An arginine on one of the target's helices catches the eye first, because in the modelled complex it meets both an acid and an aromatic ring from the binder. The target is a MarR family winged helix-turn-helix transcriptional regulator from Bacteroidales, and the binder is a small helical protein of 63 residues. Every structure and every binding outcome here is a computer prediction made from modelled complexes of the two proteins, not a laboratory measurement.

Target sequence: MDNEMISKMGFMMEQALGSMTSLLAAGFKAQGIDLPHSQYAVLRLLYTCNEPLTQIKIAEILKKDASAIKRTVDILERKGLVERKALNGRTNCVICTDKAFALKDAVTATANETLQMIFCDFTNEELKDFANILNRISESKNG
Starting binder sequence: GLTRKERLFQASDRAFNEADYAYMEGRDELFRGGPTPEAVALFRKYAVYDALASKLERLAKRS

Predicted starting complex, target first:
């Protein structure tokens, strides 16, 4: 195990993530889509998840404070992009509105264009291995 | 017209958006050149707008 390489990996991951999220936000801005990254992250999750999500679950998935997610959901609700719907007597889930679904194609296309530019030079096998490594990192030390 | 509560929420949302953009720009500059004066200024802008957004949100809730 190369200790110098390991010591740099945290910084490298932060740098790669920062570059990717900045390019995504710039892409939305260039298309006139008012969607700061924190708001995009929540919408992307809601667009792709097949089950109802509570704010607590969204915070868990995104690795964010519950209060930060509540604030983001409040803003999205004021934009008319999400609403809170009763899942049971004490718990609400967050769902996309018709307005959010009308925006989905533009948001998805913009994000896909950005991601294609970032990943276009890698082989499918490299991307598959990278995705597997990322998943393993995300699941490790869950205690 | 907009109520005072609605105006305060809109101002809070704008400030929060500014904070989010400033944070991302600051992070980009930090990765590019380390803690340059530009990076420091962007993180200060983030902190100012984040605090402003929180204050405006609290005022809106009391309205």
């Amino acid at each position: 195990m190369d200790n110098e390489m390991i010591s740099k990996m945290g910084f490298m991951m932060e740098q790669a993530l920062g570059s990717m999220t900045s390019l995504l936000a710039a892409g939305f801005k260039a298309q006139g889509i008012d969607l700061p990254h924190s708001q995009y992250a929540v919408l992307r999750l809601l667009y792709t998840c097949n089950e109802p999500l509570t704010q607590i679950k969204i915070a868990e998935i995104l690795k964010k404070d519950a209060s930060a997610i509540k604030r983001t959901v409040d803003i999205l609700e004021r934009k008319g992009l999400v609403e809170r719907k009763a899942l049971n007597g004490r718990t609400n889930c967050v769902i996309c509105t018709d307005k959010a679904f009308a925006l989905k194609d533009a948001v998805t296309a913009t994000a896909n264009e950005t991601l294609q530019m970032i990943f276009c030079d890698f082989t499918n096998e490299e991307l598959k291995d990278f995705a597997n490594i990322l998943n393993r990192i995300s699941e490790s030390k869950n205690g | 017209g907009l109520t005072r509560k609605e105006r305060l929420f809109q101002a809070s949302d704008r400030a929060f958006n500014e904070a989010d953009y400033a944070y991302m720009e600051g992070r980009d500059e930090l990765f590019r050149g380390g803690p340059t004066p530009e990076a420091v200024a962007l993180f200060r802008k983030y902190a100012v707008y984040d605090a402003l957004a929180s204050k405006l949100e609290r005022l809106a809730k009391r309205s």

That arginine is target R78. Binder D13 forms a salt bridge with it, and binder F9 packs against it. Nearby on the same target helix, binder F16 lies against R71 and I75, while binder D50 and E57, both on helix 2, form salt bridges with R71. The target's loop offers a different surface. Binder N17, D20 and Y21 all pack on P36, N17 hydrogen-bonds to Q39, and D20 hydrogen-bonds to S38 and to its backbone. Further along binder helix 1, M24 packs among target T21, S22, A25 and H37, R27 and D28 hydrogen-bond to T21 and S22, and F31 covers F11, E14 and Q15. Each step below is made on the best design so far, which at the outset is this starting binder.

The step is D13Q, on binder helix 1. D13Q is predicted to be unfavorable for binding, so D13 stays. The aspartate packs on target I75 and pairs its negative charge with R78. Glutamine is similar in polarity but carries no charge, so losing the salt bridge probably contributes. The model gives no dependable placement for the new side chain.

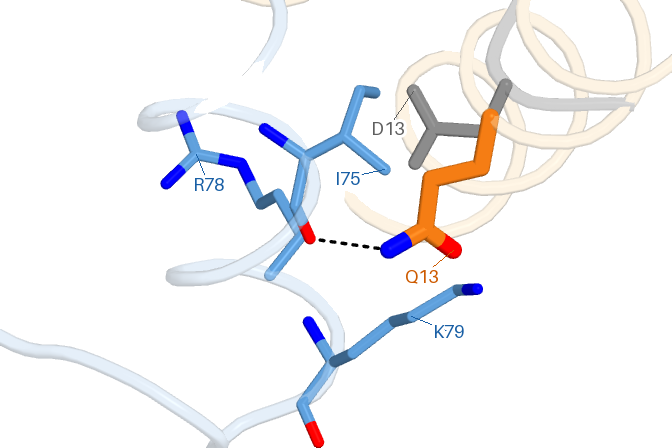
Close-up of D13Q, with the old side chain in gray, the new one in orange and target residues I75, R78 and K79 in blue. Dashes in these pictures mark polar contacts in a single prediction; the text counts only contacts that most of the models share.

Two mutations come together, D20P on binder helix 1 and E57L on helix 2. QC pass | mut D20P, E57L | predicted affinity flag: DOWN. Neither is kept. D20 had packed on target P36 and hydrogen-bonded to S38, and E57 had held a salt bridge with R71. Proline and leucine can replace neither polar interaction through their side chains, and proline also tends to disturb a helix. The pair cannot show which change costs more.

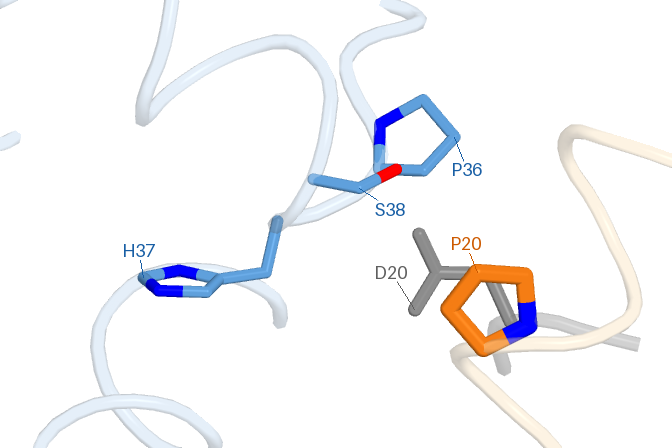
D20P laid onto the earlier design's pose, beside target residues P36, H37 and S38.

Now E57A is made alone on helix 2 of the binder. Where E57A is made, this binder's predicted affinity slips, and E57 is retained. The glutamate forms a salt bridge with target R71, though it also sits near D74, which has the same charge. Alanine is small and uncharged. It would remove the strain with D74, but it gives up the attraction to R71 as well, and that loss seems the likelier reason for the result.

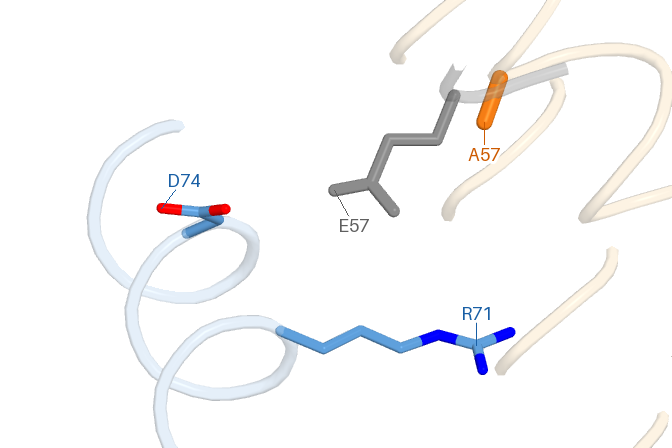
Close-up of E57A, with target residues R71 and D74.

F16L on helix 1 is paired with E57Q on helix 2. The thing to know about F16L with E57Q is that the pair is predicted to weaken the interaction with the target. The best design so far is unchanged. Binder F16 packs its aromatic ring on target R71 and I75, and E57 pairs with R71. Leucine is greasy but has no ring, and glutamine is polar but has no charge. Both may matter around R71, yet this step cannot divide the blame.

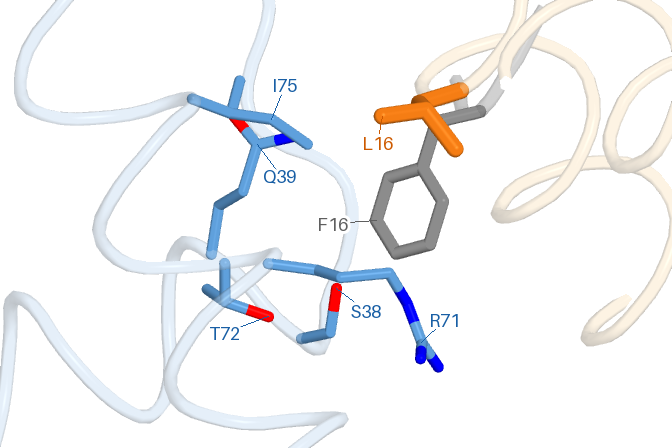
Close-up of F16L, with target residues S38, Q39, R71, T72 and I75.

M24V trims a side chain in the middle of binder helix 1. Once M24V is made, the binder is predicted to grip the target far more tightly than the best design so far does, and V24 is carried forward. Methionine had packed on target T21, S22, A25 and H37, whereas valine keeps only T21 and S22. Around it, D20 gains a hydrogen bond to the backbone of H37, Y21 packs on K29, and D28 packs on G18. The smaller side chain may let these neighbors settle better, but the contacts do not fully explain so large a gain.

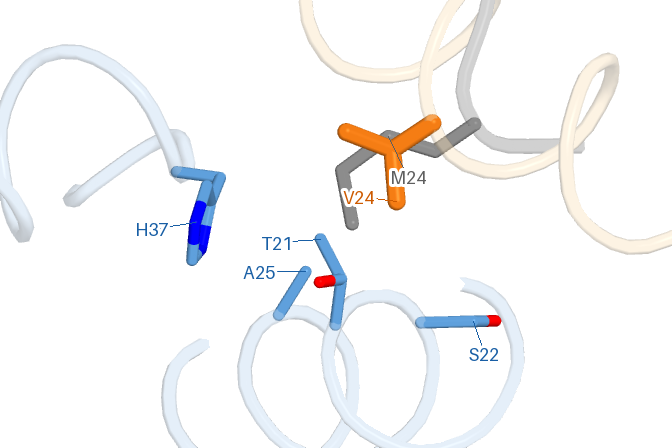
Close-up of M24V, with target residues T21, S22, A25 and H37.

Next come F16L and Y21V, both on binder helix 1. With F16L and Y21V, the binder is expected to bind much less tightly, so both aromatic residues remain. F16 had covered target R71 and I75. Y21 had packed on A25, K29 and P36 and hydrogen-bonded to D34. Valine has neither a ring nor a hydroxyl, so it cannot copy that mixed role. The two losses arrive together, and the share of each is unknown.

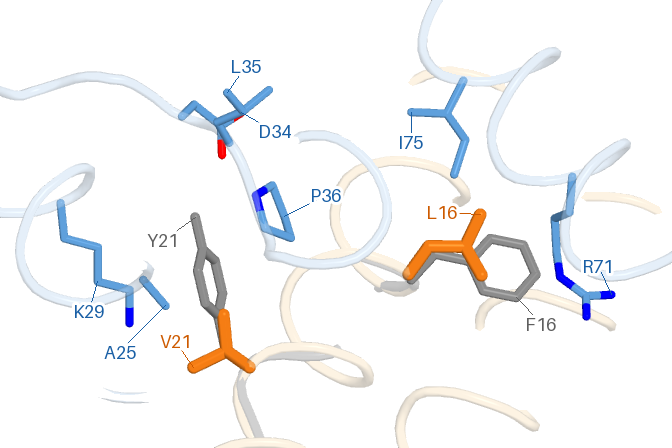
F16L and Y21V laid onto the earlier design's pose, beside target residues A25, K29, D34, L35, P36, R71 and I75.

D13E returns to the residue facing R78. D13E is predicted to be strongly unfavorable for binding, and D13 stays in place. Glutamate has the same negative charge as aspartate, so charge alone does not account for D13's value against target I75 and R78. Glutamate is one carbon longer, and the site may be sensitive to that extra length. The model finds no reliable position for it, so this remains an inference.

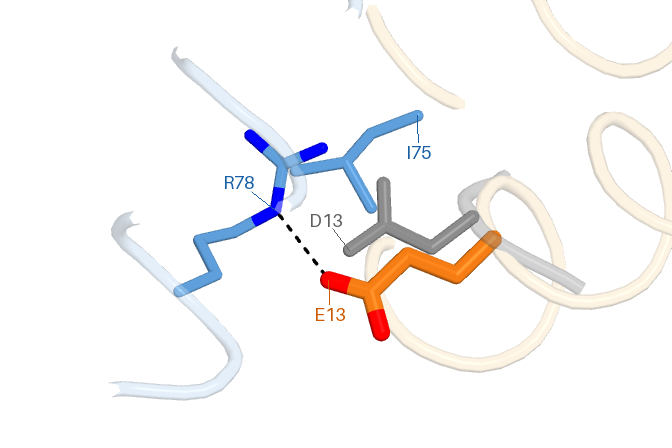
Close-up of D13E, with target residues I75 and R78.

E25D shortens an acid on binder helix 1. QC pass | mut E25D | predicted affinity flag: FLAT. E25 therefore stays in the best design so far. The glutamate has no steady contact with the target, while the aspartate forms a hydrogen bond to target S22. The new bond brings no visible benefit in the prediction, perhaps because it adds little at a site already served by other polar groups.

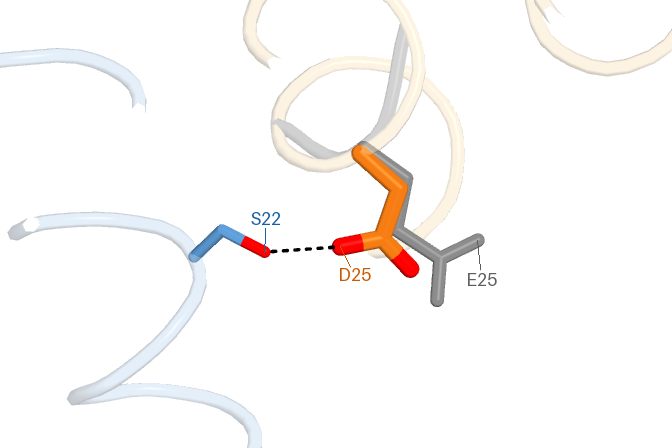
Close-up of E25D, with target residue S22.

A11F and D13N are made together on binder helix 1. Where A11F and D13N are made, this binder's predicted affinity falls a long way, and neither is kept. A11 had no steady contact with the target, whereas D13 had its salt bridge with R78 and its packing on I75. Asparagine is close to aspartate in size but uncharged, which would cost the salt bridge. The bulky new phenylalanine could also do harm, and the step does not separate them.

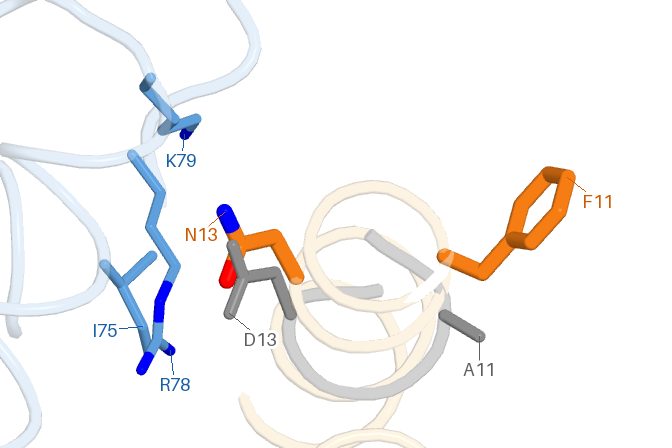
Close-up of D13N and A11F, with target residues I75, R78 and K79.

R32T replaces a long, positively charged side chain near the end of binder helix 1. The thing to know about R32T is that it is predicted to leave the interaction with the target alone, and R32 is retained. Arginine only brushes target Q15, and threonine does much the same. With so little contact to lose, a flat result is easy to accept.

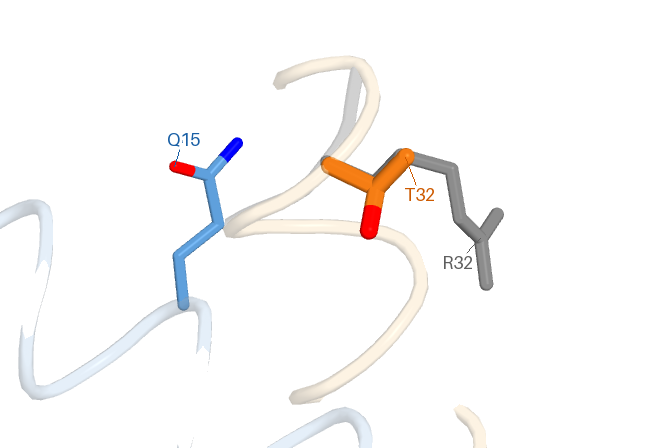
Close-up of R32T, with target residue Q15.

Y21D puts an acid where binder helix 1 meets the target's loop. Once Y21D is made, the binder is predicted to grip the target far more loosely than the best design so far does, so Y21 remains. The tyrosine packs on target A25, K29 and P36 and hydrogen-bonds to D34. Aspartate has no ring for that packing, and its negative charge is a poor match for D34. This time the change at position 21 stands alone, so the predicted loss belongs to it.

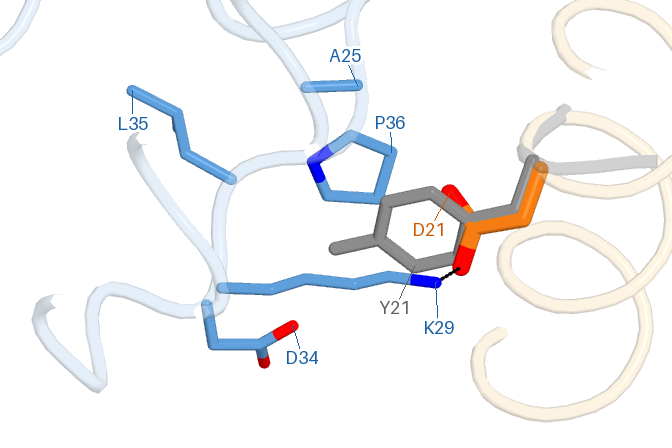
Close-up of Y21D, with target residues A25, K29, D34, L35 and P36.

N17D adds a negative charge one helical turn after D13. With N17D, the binder is expected to bind more tightly, and D17 joins the best design so far. Asparagine had packed on target P36 and hydrogen-bonded to D34 and Q39. Aspartate keeps P36 and Q39 and gains a salt bridge with K79, although it now sits near the like charge of D34. The attraction to K79 probably outweighs that repulsion. Y21 also gains packing on L35 and a hydrogen bond to its backbone.

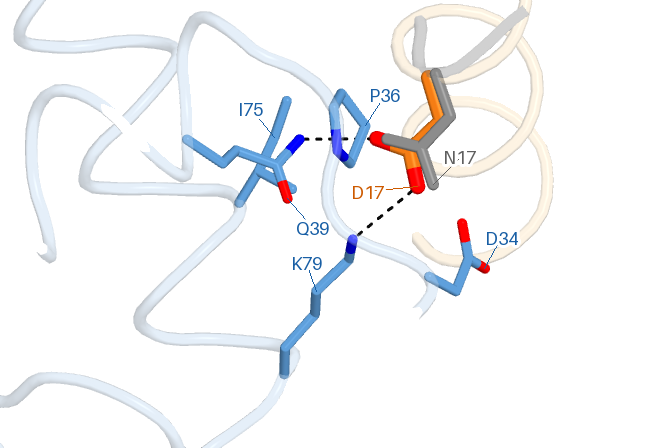
Close-up of N17D, with target residues D34, P36, Q39, I75 and K79.

D20I swaps an acid for a greasy side chain on binder helix 1. D20I is predicted to be strongly unfavorable for binding, and D20 is kept. The aspartate packs on target P36 and hydrogen-bonds to S38 and to the backbone of H37 and S38. Isoleucine could still offer bulk near the proline, but its side chain cannot form hydrogen bonds. Losing them is the likely reason, and here no second mutation clouds the picture.

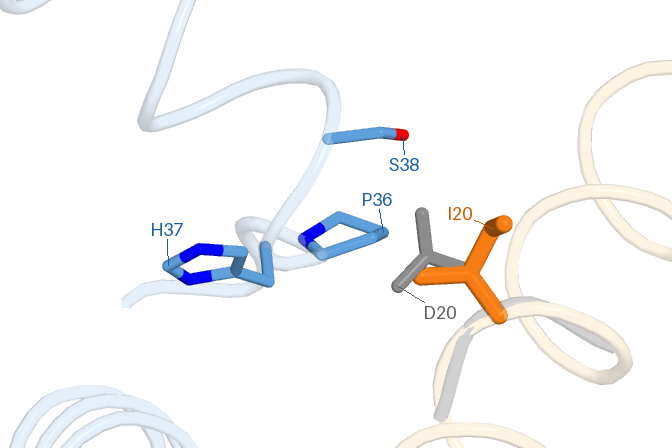
D20I laid onto the earlier design's pose, beside target residues P36, H37 and S38.

F31L and G33K come together near the end of binder helix 1. QC pass | mut F31L, G33K | predicted affinity flag: UP. Both are carried forward. Leucine keeps the packing of phenylalanine on target F11, E14 and Q15, along with the backbone hydrogen bond to Q15. K33, like G33 before it, has no steady contact, and R27 loses a salt bridge with target E14. The listed contacts do not explain the gain, and neither mutation can claim it alone.

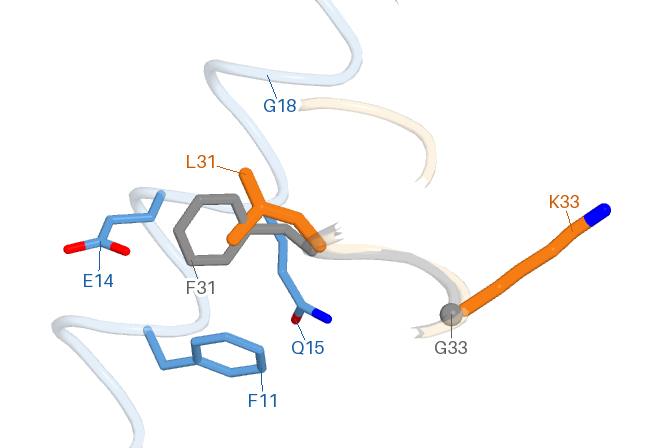
Close-up of F31L and G33K, with target residues F11, E14, Q15 and G18.

S54K places a positive charge on binder helix 2. Where S54K is made, this binder's affinity is predicted to be preserved, and S54 stays. Serine has only a marginal contact with target R71, and so does lysine. Two positive charges would not be expected to attract, but the contact is probably too slight for that to matter.

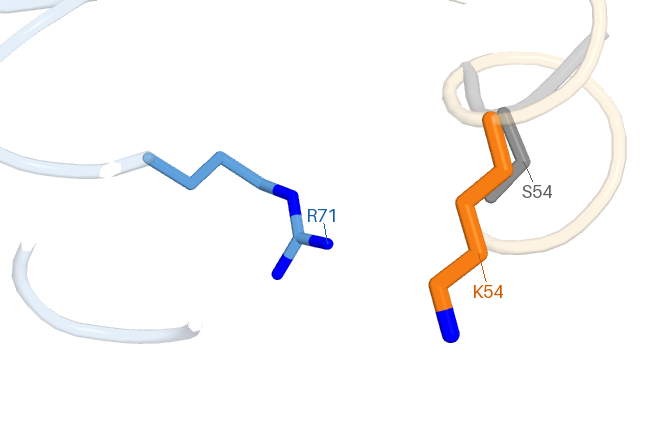
Close-up of S54K, with target residue R71.

V24D and L31F are both on binder helix 1, the second restoring an earlier phenylalanine. The thing to know about V24D with L31F is that the pair is predicted to weaken the interaction with the target greatly. V24 and L31 are kept. F31 makes the same listed contacts as L31, but D24 has only faint contact with target T21, S22 and H37, where valine had packed on T21 and S22. D20 also loses its hydrogen bonds to the backbone of H37 and S38. A charged group in a packing position is the likelier culprit, though the pair does not prove it.

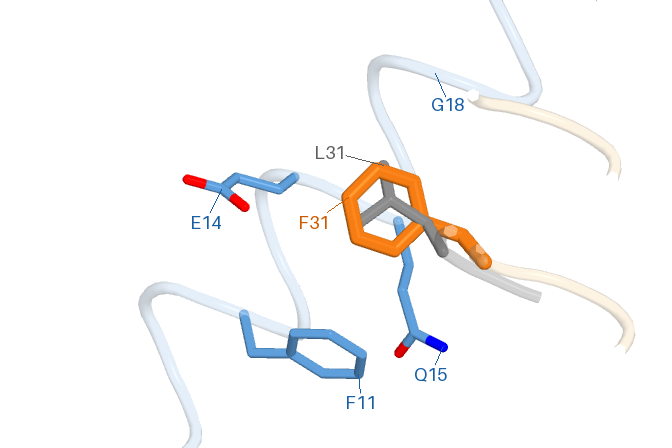
Close-up of L31F, with target residues F11, E14, Q15 and G18.

E25D is made again, now on a binder that carries V24, D17, L31 and K33. Once E25D is made, the binder is predicted to grip the target about as tightly as the best design so far does, so E25 stays. D25 again hydrogen-bonds to target S22, but D28 gives up its own bond to S22 and takes one to S19 instead. The exchange may simply balance out.

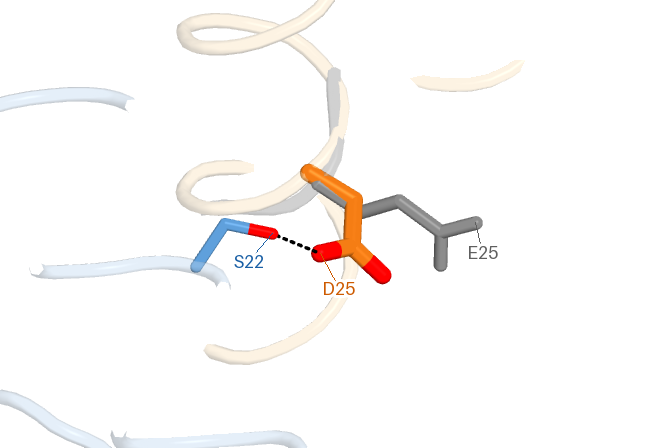
Close-up of E25D, with target residue S22.

The overall best is the binder carrying M24V, N17D, F31L and G33K, predicted to bind far better than the starting design.

Final binder sequence: GLTRKERLFQASDRAFDEADYAYVEGRDELLRKGPTPEAVALFRKYAVYDALASKLERLAKRS

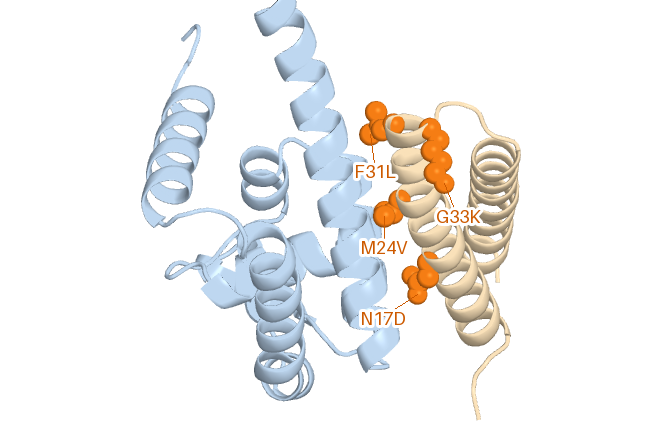
The whole final complex, with the target in pale blue, the binder in pale orange and the side chains that differ from the start as orange spheres.

What this target wants, as far as the predictions show, is a binder helix with acids and aromatics in particular places. Position 13 favors aspartate facing target R78 and I75; the longer glutamate and the uncharged glutamine both fare worse alone. Position 17 favors aspartate, which can reach K79. Position 20 favors aspartate for its hydrogen bonds around H37 and S38, and a greasy replacement is best avoided. Position 21 favors tyrosine, which combines packing on the loop with hydrogen bonding near D34 and L35.

Position 24 favors a compact, greasy valine against T21 and S22, and a charge there looks risky, though it was tried only alongside another change. Position 31 accepts leucine or phenylalanine over F11, E14 and Q15, with leucine possibly better. F16 seems worth keeping against R71 and I75, but its replacement was never tested alone. On helix 2, E57 is favored over alanine in the starting design, although its salt bridge with R71 is not among the final design's listed contacts. Positions 25, 32 and 54 appear tolerant of the changes tried, so the predictions favor spending effort on the core contacts of helix 1 first.